# Changes to a minibinder against the gliding motility lipoprotein GldH

The starting design is a 65-residue minibinder that rests two helices and their adjoining loops against GldH, a gliding motility lipoprotein from a Flavobacteriaceae bacterium. Nothing here is measured in a lab: every structure and outcome is a computed prediction.

Target sequence: MKYVFFFLLLCTCFVRGQEIKVSSNWYEVMRVSDIYGAGNDYPLYVESKKKKSKISIKAFPKSKQKDIYEFFTVFVHLEPVNWHDSLELSIRRTSNGKGKSGVIYGGRNWQLIHRFSSDLFGTVGARKGIAVQYRIKGLSVLLPVDTYSTEIVFTVLNL

Starting design: SDPDLPPAVRAVNLVMAANDDPDEIAENLEILKKMPPPKSPRDRARFEEALRRAEEELARRRRAQ

The two are predicted to dock like this:
Amino acid sequence: MKYVFFFLLLCTCFVRGQEIKVSSNWYEVMRVSDIYGAGNDYPLYVESKKKKSKISIKAFPKSKQKDIYEFFTVFVHLEPVNWHDSLELSIRRTSNGKGKSGVIYGGRNWQLIHRFSSDLFGTVGARKGIAVQYRIKGLSVLLPVDTYSTEIVFTVLNL
Amino acid sequence: SDPDLPPAVRAVNLVMAANDDPDEIAENLEILKKMPPPKSPRDRARFEEALRRAEEELARRRRAQ
């Protein structure tokens, strides 16, 4: 049987004055039989574990005033290493993480990861252990046997 | 977004606009109630009104489920 292999490599990006950490790479091996299975008429997709990567946002104290709200937005984009245009990588936030006194919003629905940066989720306040899950679609008989890989880049901005 | 909007009101609006899960919304609203309120009385009143409207909207969404 022929095999289709792919590998996702996660990168950490830093924004000046802030720190973002992302844990765990995603590595997946698929067999051709898993794609073509007898009686399988539906599009195939592969999902990572629900809490595959953890994202943590740290902030430096910028003010001693008690009433200051710190708004963080996390962006995501692809930087392909060896990729096929038919492959669609999606992401969603699967946990709220932990923070002292803040909220988290957005990112719960599956969204495509593009080569251009796009919003994933936001927080008010620093949070850690924010889990995300990945999904790949576009697996088909027309996909050449190869090892596919991409970097997923997370960027945090404080407004 | 309105540049005159107090940050606390902005946070309420983001919670209501960006979350579909009523339980997540409820958790976030409880957190917002415990966060430092705006300093000015006008902005504090606007924040309290935003929270009240958000609770009403949350209740409406739960009835529609």
């Amino acid at each position: 049987m022929k095999y289709v292999f792919f590998f996702l490599l996660l990168c950490t990006c830093f924004v000046r004055g802030q720190e973002i950490k992302v844990s765990s790479n995603w590595y997946e091996v698929m067999r051709v039989s898993d794609i073509y299975g007898a009686g399988n008429d539906y599009p195939l997709y592969v999902e990572s574990k629900k809490k595959k990567s953890k994202i943590s946002i740290k902030a430096f104290p910028k003010s001693k005033q008690k009433d200051i709200y710190e708004f963080f937005t996390v962006f995501v984009h692809l930087e392909p290493v060896n990729w096929h245009d038919s492959l669609e990588l999606s992401i969603r936030r699967t946990s709220n993480g932990k923070g002292k006194s803040g909220v988290i919003y957005g990112g719960r629905n599956w969204q495509l990861i593009h080569r251009f940066s796009s919003d994933l989720f936001g927080t008010v306040g620093a949070r850690k252990g924010i889990a995300v899950q990945y999904r790949i679609k576009g697996l088909s008989v027309l996909l050449p046997v190869d090892t596919y890989s991409t970097e997923i880049v997370f960027t945090v901005l404080n407004l | 977004s309105d540049p005159d909007l107090p940050p606390a009101v902005r946070a309420v609006n983001l919670v209501m606009a960006a979350n579909d899960d009523p339980d997540e919304i409820a958790e976030n609203l409880e957190i917002l109630k415990k966060m430092p309120p705006p300093k000015s009385p006008r902005d504090r009143a606007r924040f309290e009104e935003a929270l009240r409207r958000a609770e009403e909207e949350l209740a409406r969404r739960r009835r529609a489920q």

The binder's first helix lies across the target's Tyr69, Phe71, Val103 and Tyr105. The second covers target Gly102 and Val103 and adds polar contacts, including salt bridges from binder Glu24 to target Arg93 and Arg108. The following loop reaches target Lys66, Asp67 and Tyr69.

Each round changes the running best, initially this design, and is compared with it.

## Round 1: asparagine 19 to threonine, proline 37 to leucine

In this binder, changing asparagine 19 to threonine and proline 37 to leucine reduces predicted binding. In the binder's loops, Asn19 lies against target Tyr105 and Pro37 grazes target Asp67. Neither replacement keeps a steady contact, and binder Glu24 loses its salt bridge to target Arg108, so the loops may have shifted.

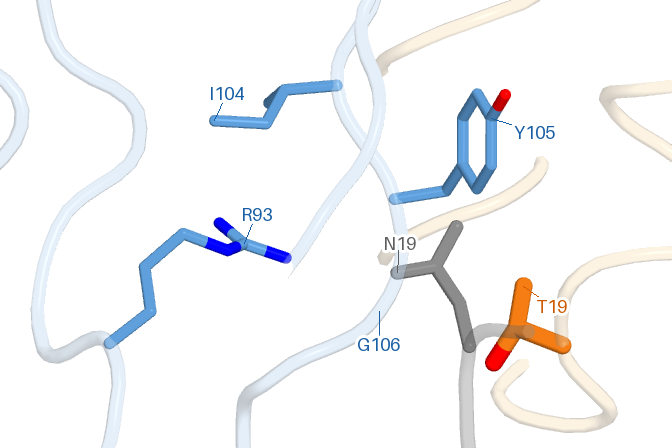
Asparagine 19 to threonine near target Ile104, Tyr105 and Gly106, with the old side chain gray, the new one orange and target residues blue. Only one of the repeated predictions is pictured each time, with dashes for its possible hydrogen bonds; the text goes by what most predictions agree on, which may be fewer bonds.

## Round 2: aspartate 20 to threonine, lysine 39 to glutamate

The variant with aspartate 20 to threonine and lysine 39 to glutamate loses much predicted strength against the running best. In the binder's loops, Asp20 hydrogen-bonds to target Asn109 and Lys39 rests on target Asp67. The variant cannot be placed reliably, but losing that bond or putting two negative charges together could each be costly.

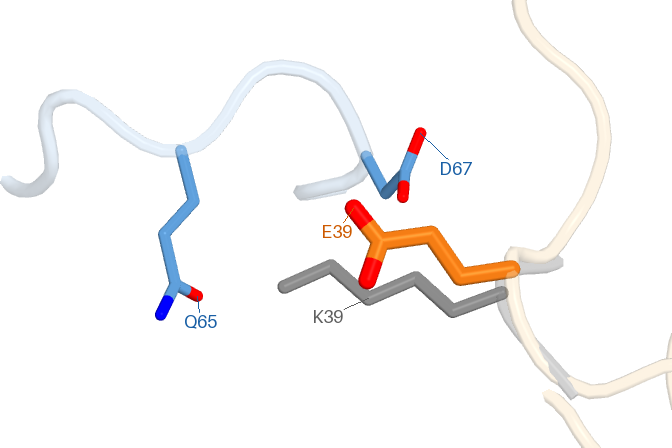
Lysine 39 to glutamate near target Gln65 and Asp67, overlaid on the earlier pose.

## Round 3: arginine 10 to phenylalanine, alanine 11 to methionine

Changing arginine 10 to phenylalanine and alanine 11 to methionine seems to hurt predicted binding badly. Both original residues face target Phe71 from the first helix. No dependable arrangement emerges for the variant; perhaps a rigid ring and a longer neighbor crowd that surface.

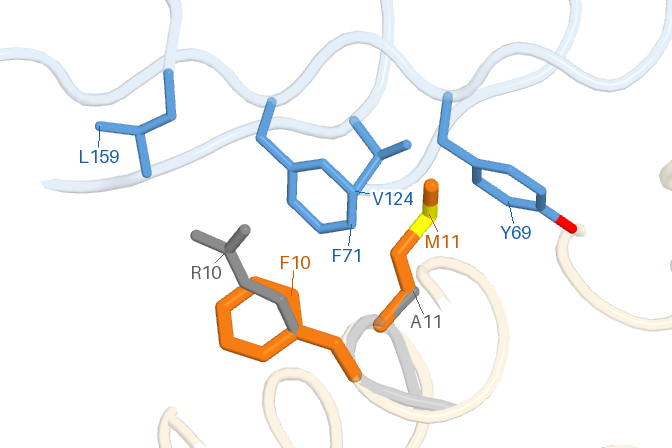
Arginine 10 to phenylalanine and alanine 11 to methionine near target Tyr69, Phe71 and Leu159, overlaid on the earlier pose.

## Round 4: alanine 11 to valine, leucine 32 to methionine

Here, changing alanine 11 to valine and leucine 32 to methionine lowers predicted binding. Binder Ala11 touches target Phe71, while Leu32, in the second helix, meets target Val103. The new contacts are uncertain. Both variants that enlarge position 11 fare worse, suggesting limited room, though neither isolates it.

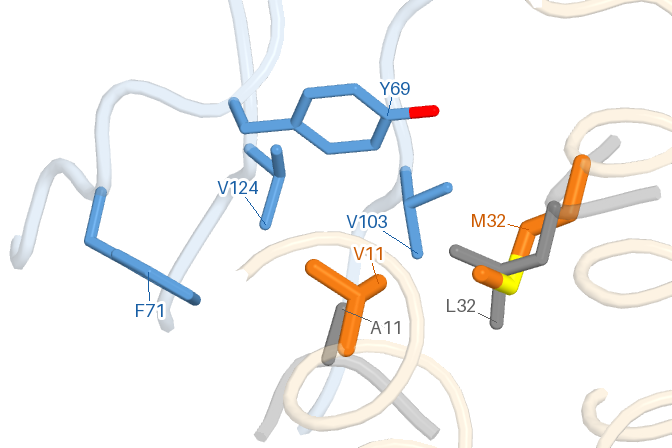
Alanine 11 to valine and leucine 32 to methionine near target Tyr69, Phe71 and Val103.

## Round 5: isoleucine 31 to tyrosine

The modelled interaction of the isoleucine 31 to tyrosine variant is far weaker than that of the running best. Binder Ile31 sits in the second helix against target Gly102 and Val103. Glycine lets a partner approach the backbone closely, and a large ring may prevent that approach, although the variant's position is unresolved.

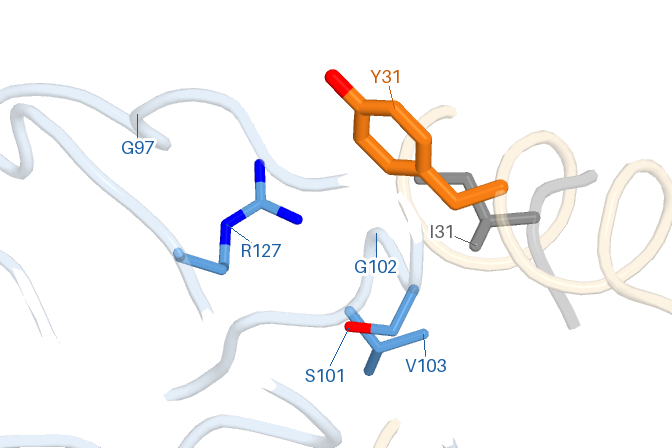
Isoleucine 31 to tyrosine near target Ser101, Gly102 and Val103.

## Round 6: proline 7 to leucine, asparagine 19 to tryptophan

Changing proline 7 to leucine and asparagine 19 to tryptophan appears very damaging to predicted binding. Binder Pro7, early in the first helix, nestles against target Tyr69 and Phe71, and Asn19 touches target Tyr105. With no trustworthy placement, lost proline rigidity and tryptophan's bulk both remain possible causes.

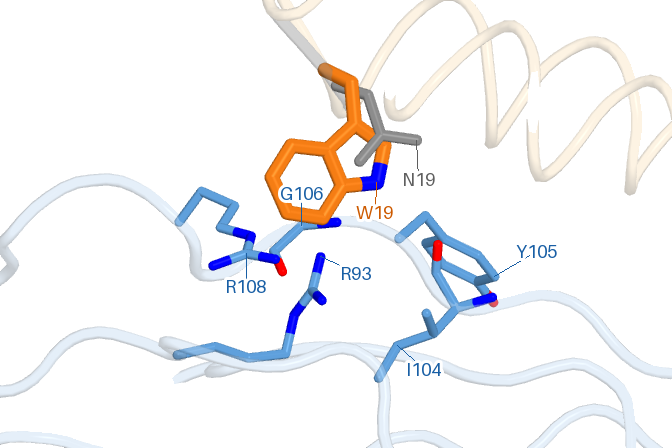
Asparagine 19 to tryptophan near target Ile104, Tyr105 and Arg108, overlaid on the earlier pose.

## Round 7: alanine 18 to leucine, isoleucine 31 to valine

In this binder, changing alanine 18 to leucine and isoleucine 31 to valine boosts predicted binding. Binder Leu18, ending the first helix, keeps alanine's contact with target Tyr105 and its backbone hydrogen bond to target Gly106. Binder Val31 still meets target Gly102 and Val103.

The unchanged partners do not explain the gain. Leucine may cover more of the ring, or valine may fit more snugly. Both changes carry forward.

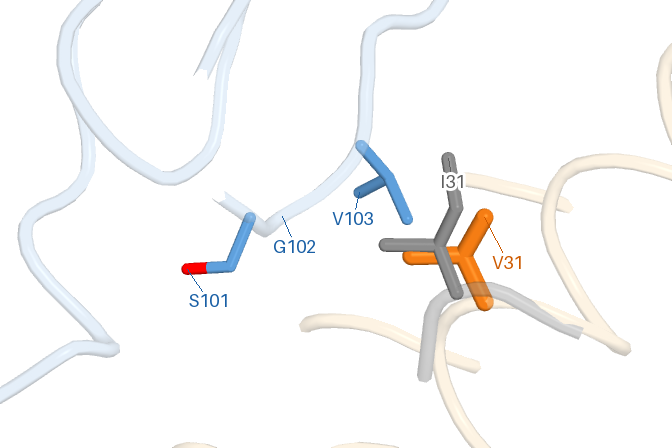
Isoleucine 31 to valine beside target Ser101, Gly102 and Val103.

## Round 8: arginine 10 to leucine, asparagine 28 to alanine

The variant with arginine 10 to leucine and asparagine 28 to alanine falls far below the running best in predicted strength. Binder Arg10 lies on target Phe71 and now hydrogen-bonds to the backbone of target Leu159. Binder Asn28, in the second helix, touches target Val103 and bonds to the backbone of target Ile104. Neither new side chain can hydrogen-bond, which may be why the variant finds no clear seat.

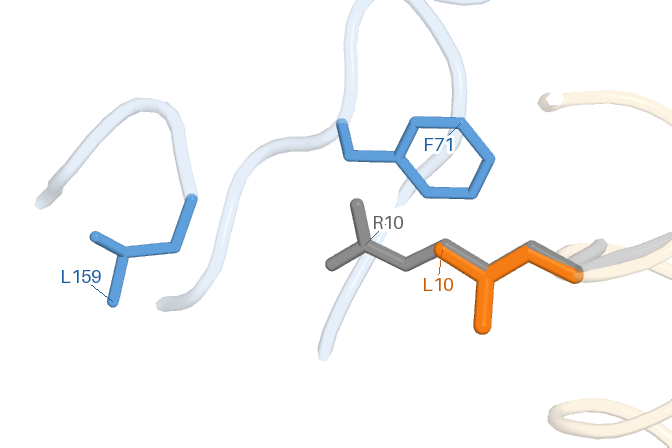
Arginine 10 to leucine near target Phe71 and Leu159, overlaid on the earlier pose.

## Round 9: asparagine 19 to glutamine, glutamate 24 to arginine

Changing asparagine 19 to glutamine and glutamate 24 to arginine seems to hurt predicted binding greatly. Binder Asn19 touches target Tyr105 and bonds to the backbone of target Gly106, while Glu24 pairs with target Arg108. The new arrangement is uncertain, but arginine would turn that attraction into repulsion, and the longer glutamine may overshoot.

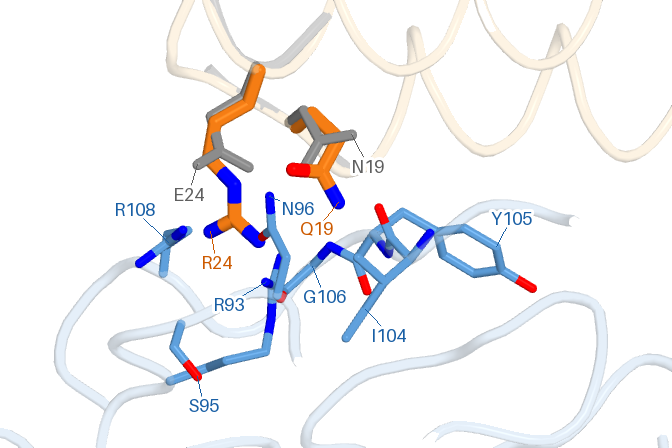
Asparagine 19 to glutamine and glutamate 24 to arginine near target Arg93, Tyr105 and Arg108, overlaid on the earlier pose.

## Round 10: leucine 14 to alanine, glutamate 24 to lysine

Here, changing leucine 14 to alanine and glutamate 24 to lysine sharply reduces predicted binding. Binder Leu14 spans target Phe71 and Tyr105 from the first helix, a reach alanine probably lacks. Lysine again offers a positive charge to target Arg108. Either could explain why no reliable complex appears.

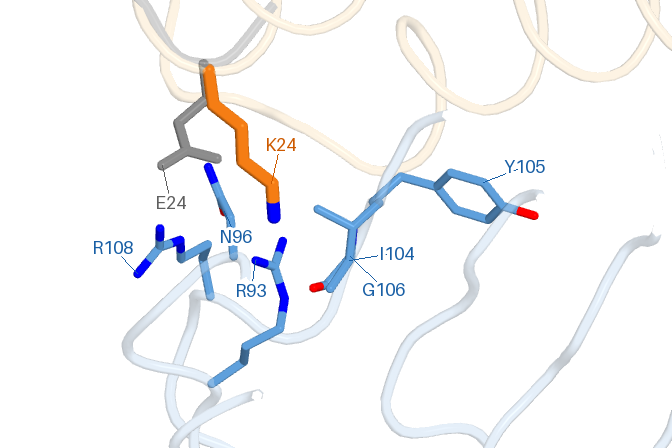
Glutamate 24 to lysine near target Arg93, Asn96 and Arg108, overlaid on the earlier pose.

## Round 11: glutamate 27 to threonine

The glutamate 27 to threonine variant loses a great deal of computed strength against the running best. Binder Glu27 only brushes target Asn96 at this stage and the variant's placement is unclear, so contacts do not explain the drop. Threonine, branched close to the backbone, may unsettle the second helix.

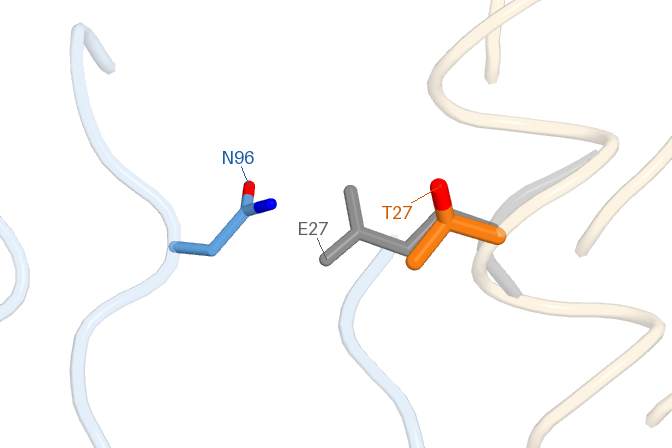
Glutamate 27 to threonine near target Asn96, overlaid on the earlier pose.

## Round 12: leucine 14 to phenylalanine, glutamate 24 to methionine

Changing leucine 14 to phenylalanine and glutamate 24 to methionine looks very harmful to predicted binding. A ring may fit poorly where binder Leu14 meets target Phe71 and Tyr105, and neutral methionine cannot form a salt bridge with target Arg108. The variant's contacts are unresolved, and the two effects cannot be separated.

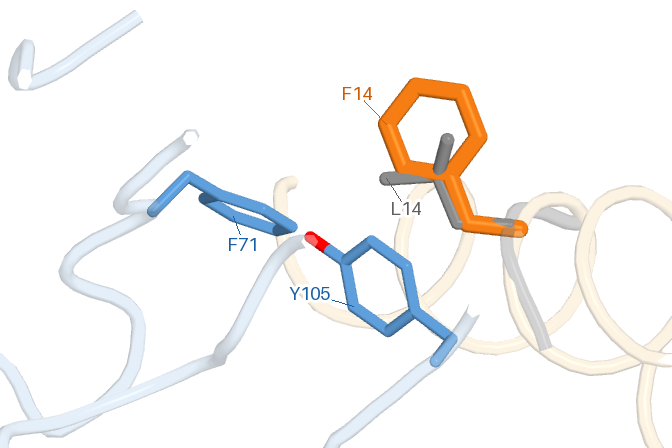
Leucine 14 to phenylalanine near target Phe71 and Tyr105, overlaid on the earlier pose.

## Round 13: glutamate 24 to aspartate

In this binder, changing glutamate 24 to aspartate raises predicted binding. Binder Asp24 keeps the salt bridge to target Arg108 and adds a hydrogen bond to target Asn96. Binder Asn19 also switches its hydrogen bond from the backbone of target Gly106 to that of Ile104. The shorter acid plausibly fits this polar patch better while preserving the charge. It joins the running best.

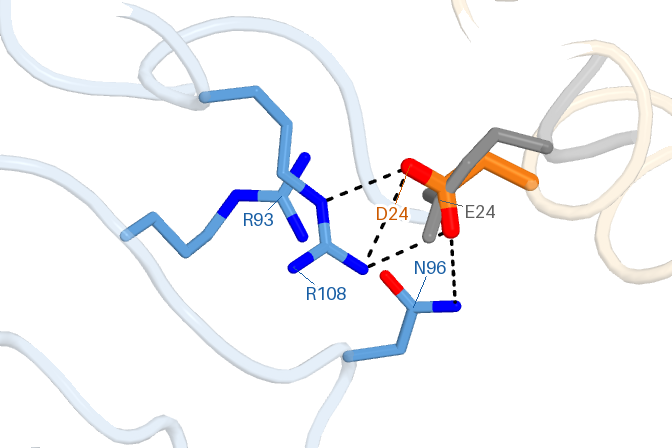
Glutamate 24 to aspartate among target Arg93, Asn96 and Arg108.

## Round 14: leucine 18 to alanine

The modelled interaction of the leucine 18 to alanine variant loses strength against the running best. Both residues touch target Tyr105 and make the backbone hydrogen bond to target Gly106, so the partners give no explanation. In this setting, leucine may simply bury more surface.

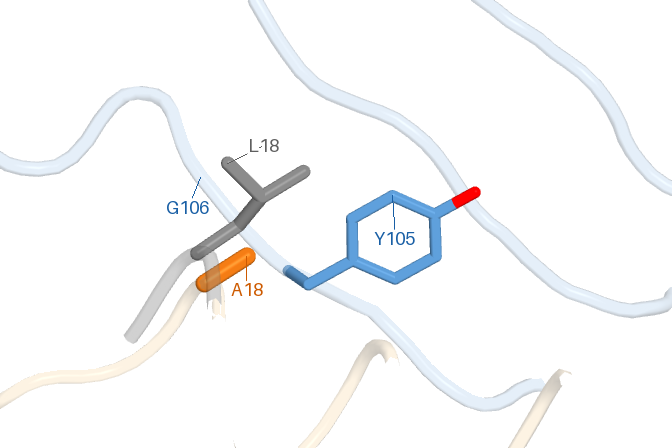
Leucine 18 to alanine beside target Tyr105 and Gly106.

## Round 15: aspartate 21 to proline

Changing aspartate 21 to proline seems to hurt predicted binding severely. Binder Asp21, in the loop between the helices, has no lasting target contact, and the variant cannot be positioned with confidence. Proline restricts the backbone and may impose a loop shape that suits this particular sequence poorly.

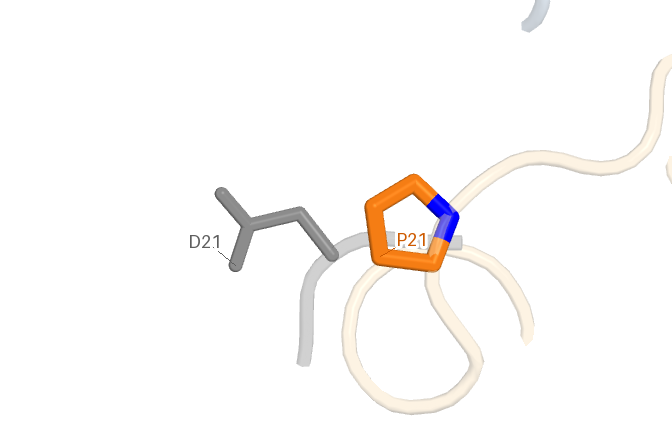
Aspartate 21 to proline, with no target residue near enough to be drawn.

## Round 16: leucine 18 to phenylalanine, leucine 32 to asparagine

Here, changing leucine 18 to phenylalanine and leucine 32 to asparagine greatly reduces predicted binding. Binder Leu18 rests on target Tyr105 and Leu32 on target Val103. No firm placement results; the ring may be too bulky, and polar asparagine is a poor match for a nonpolar valine.

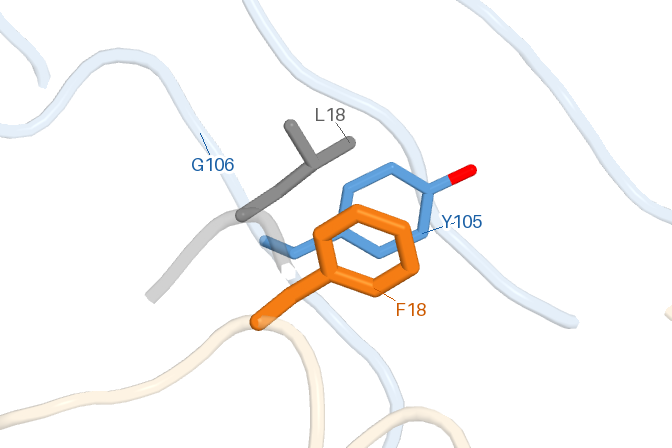
Leucine 18 to phenylalanine beside target Tyr105 and Gly106.

## Round 17: leucine 18 to alanine, aspartate 21 to proline

The variant with leucine 18 to alanine and aspartate 21 to proline gains predicted strength over the running best, although each change alone loses. Binder Ala18 still touches target Tyr105 but gives up the backbone bond to target Gly106. Binder Asp20 now bonds to that backbone, and Pro21 settles against target Arg108. Meanwhile, binder Asn19 loses its contacts with target Ile104 and Tyr105, and Asp24 its bond to target Asn96.

The loop appears to rearrange, perhaps into a shape that proline favors and only the smaller residue at 18 allows. Both changes are kept.

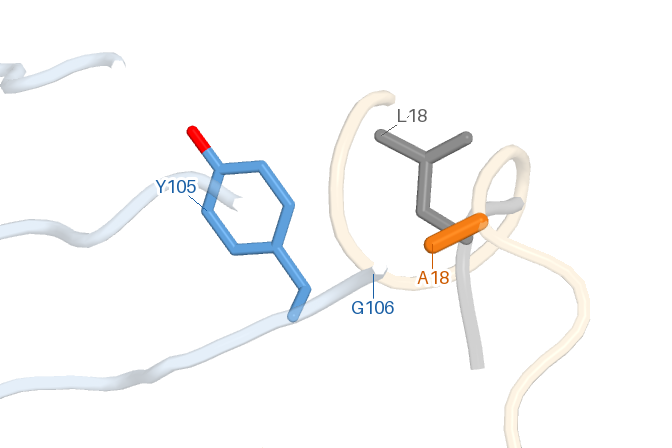
Leucine 18 to alanine next to target Tyr105 and Gly106.

## The final design

The best design overall comes from round 17. It differs from the start by aspartate 21 to proline, glutamate 24 to aspartate and isoleucine 31 to valine. Its predicted binding is far better, and its interface is modelled with confidence.

Final design: SDPDLPPAVRAVNLVMAANDPPDDIAENLEVLKKMPPPKSPRDRARFEEALRRAEEELARRRRAQ

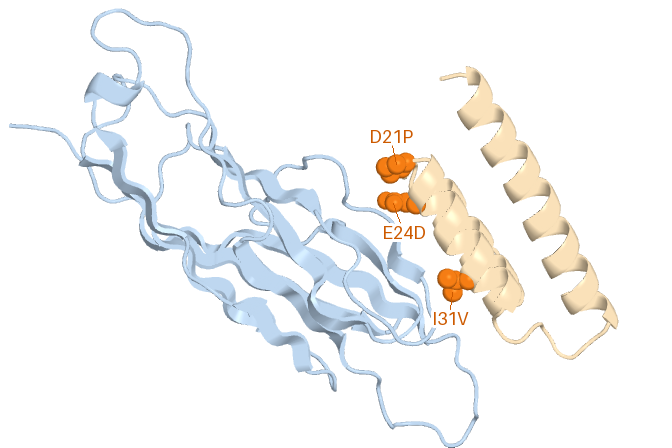
The whole final complex, with the target pale blue, the binder pale orange and side chains that differ from the start as orange spheres.

## What GldH wants from a binder

The predictions favor compact, nonpolar side chains over the target's Tyr69, Phe71, Val103 and Tyr105. Binder Pro7, Ala8, Ala11 and Leu14 cover the rings, while Val15, Val31 and Leu32 gather around target Val103. Binder Met35 and Pro36 extend the interface to target Ile68 and Tyr69.

They also favor an acid at binder position 24, preferably aspartate, facing target Arg108. Binder Arg10, Asp20 and Asn28 supply hydrogen bonds to the target backbone at Leu159, Gly106 and Ile104. Positions 18 and 21 are best chosen together: leucine is preferred alongside Asp21, but alanine with Pro21 does best.

The predictions disfavor tyrosine at binder position 31 and threonine at 27. With less certainty, since these changes come in pairs, they also argue against new aromatic rings at 10, 14, 18 or 19, a larger residue at 11, a polar one at 32, and a neutral or positive one at 24.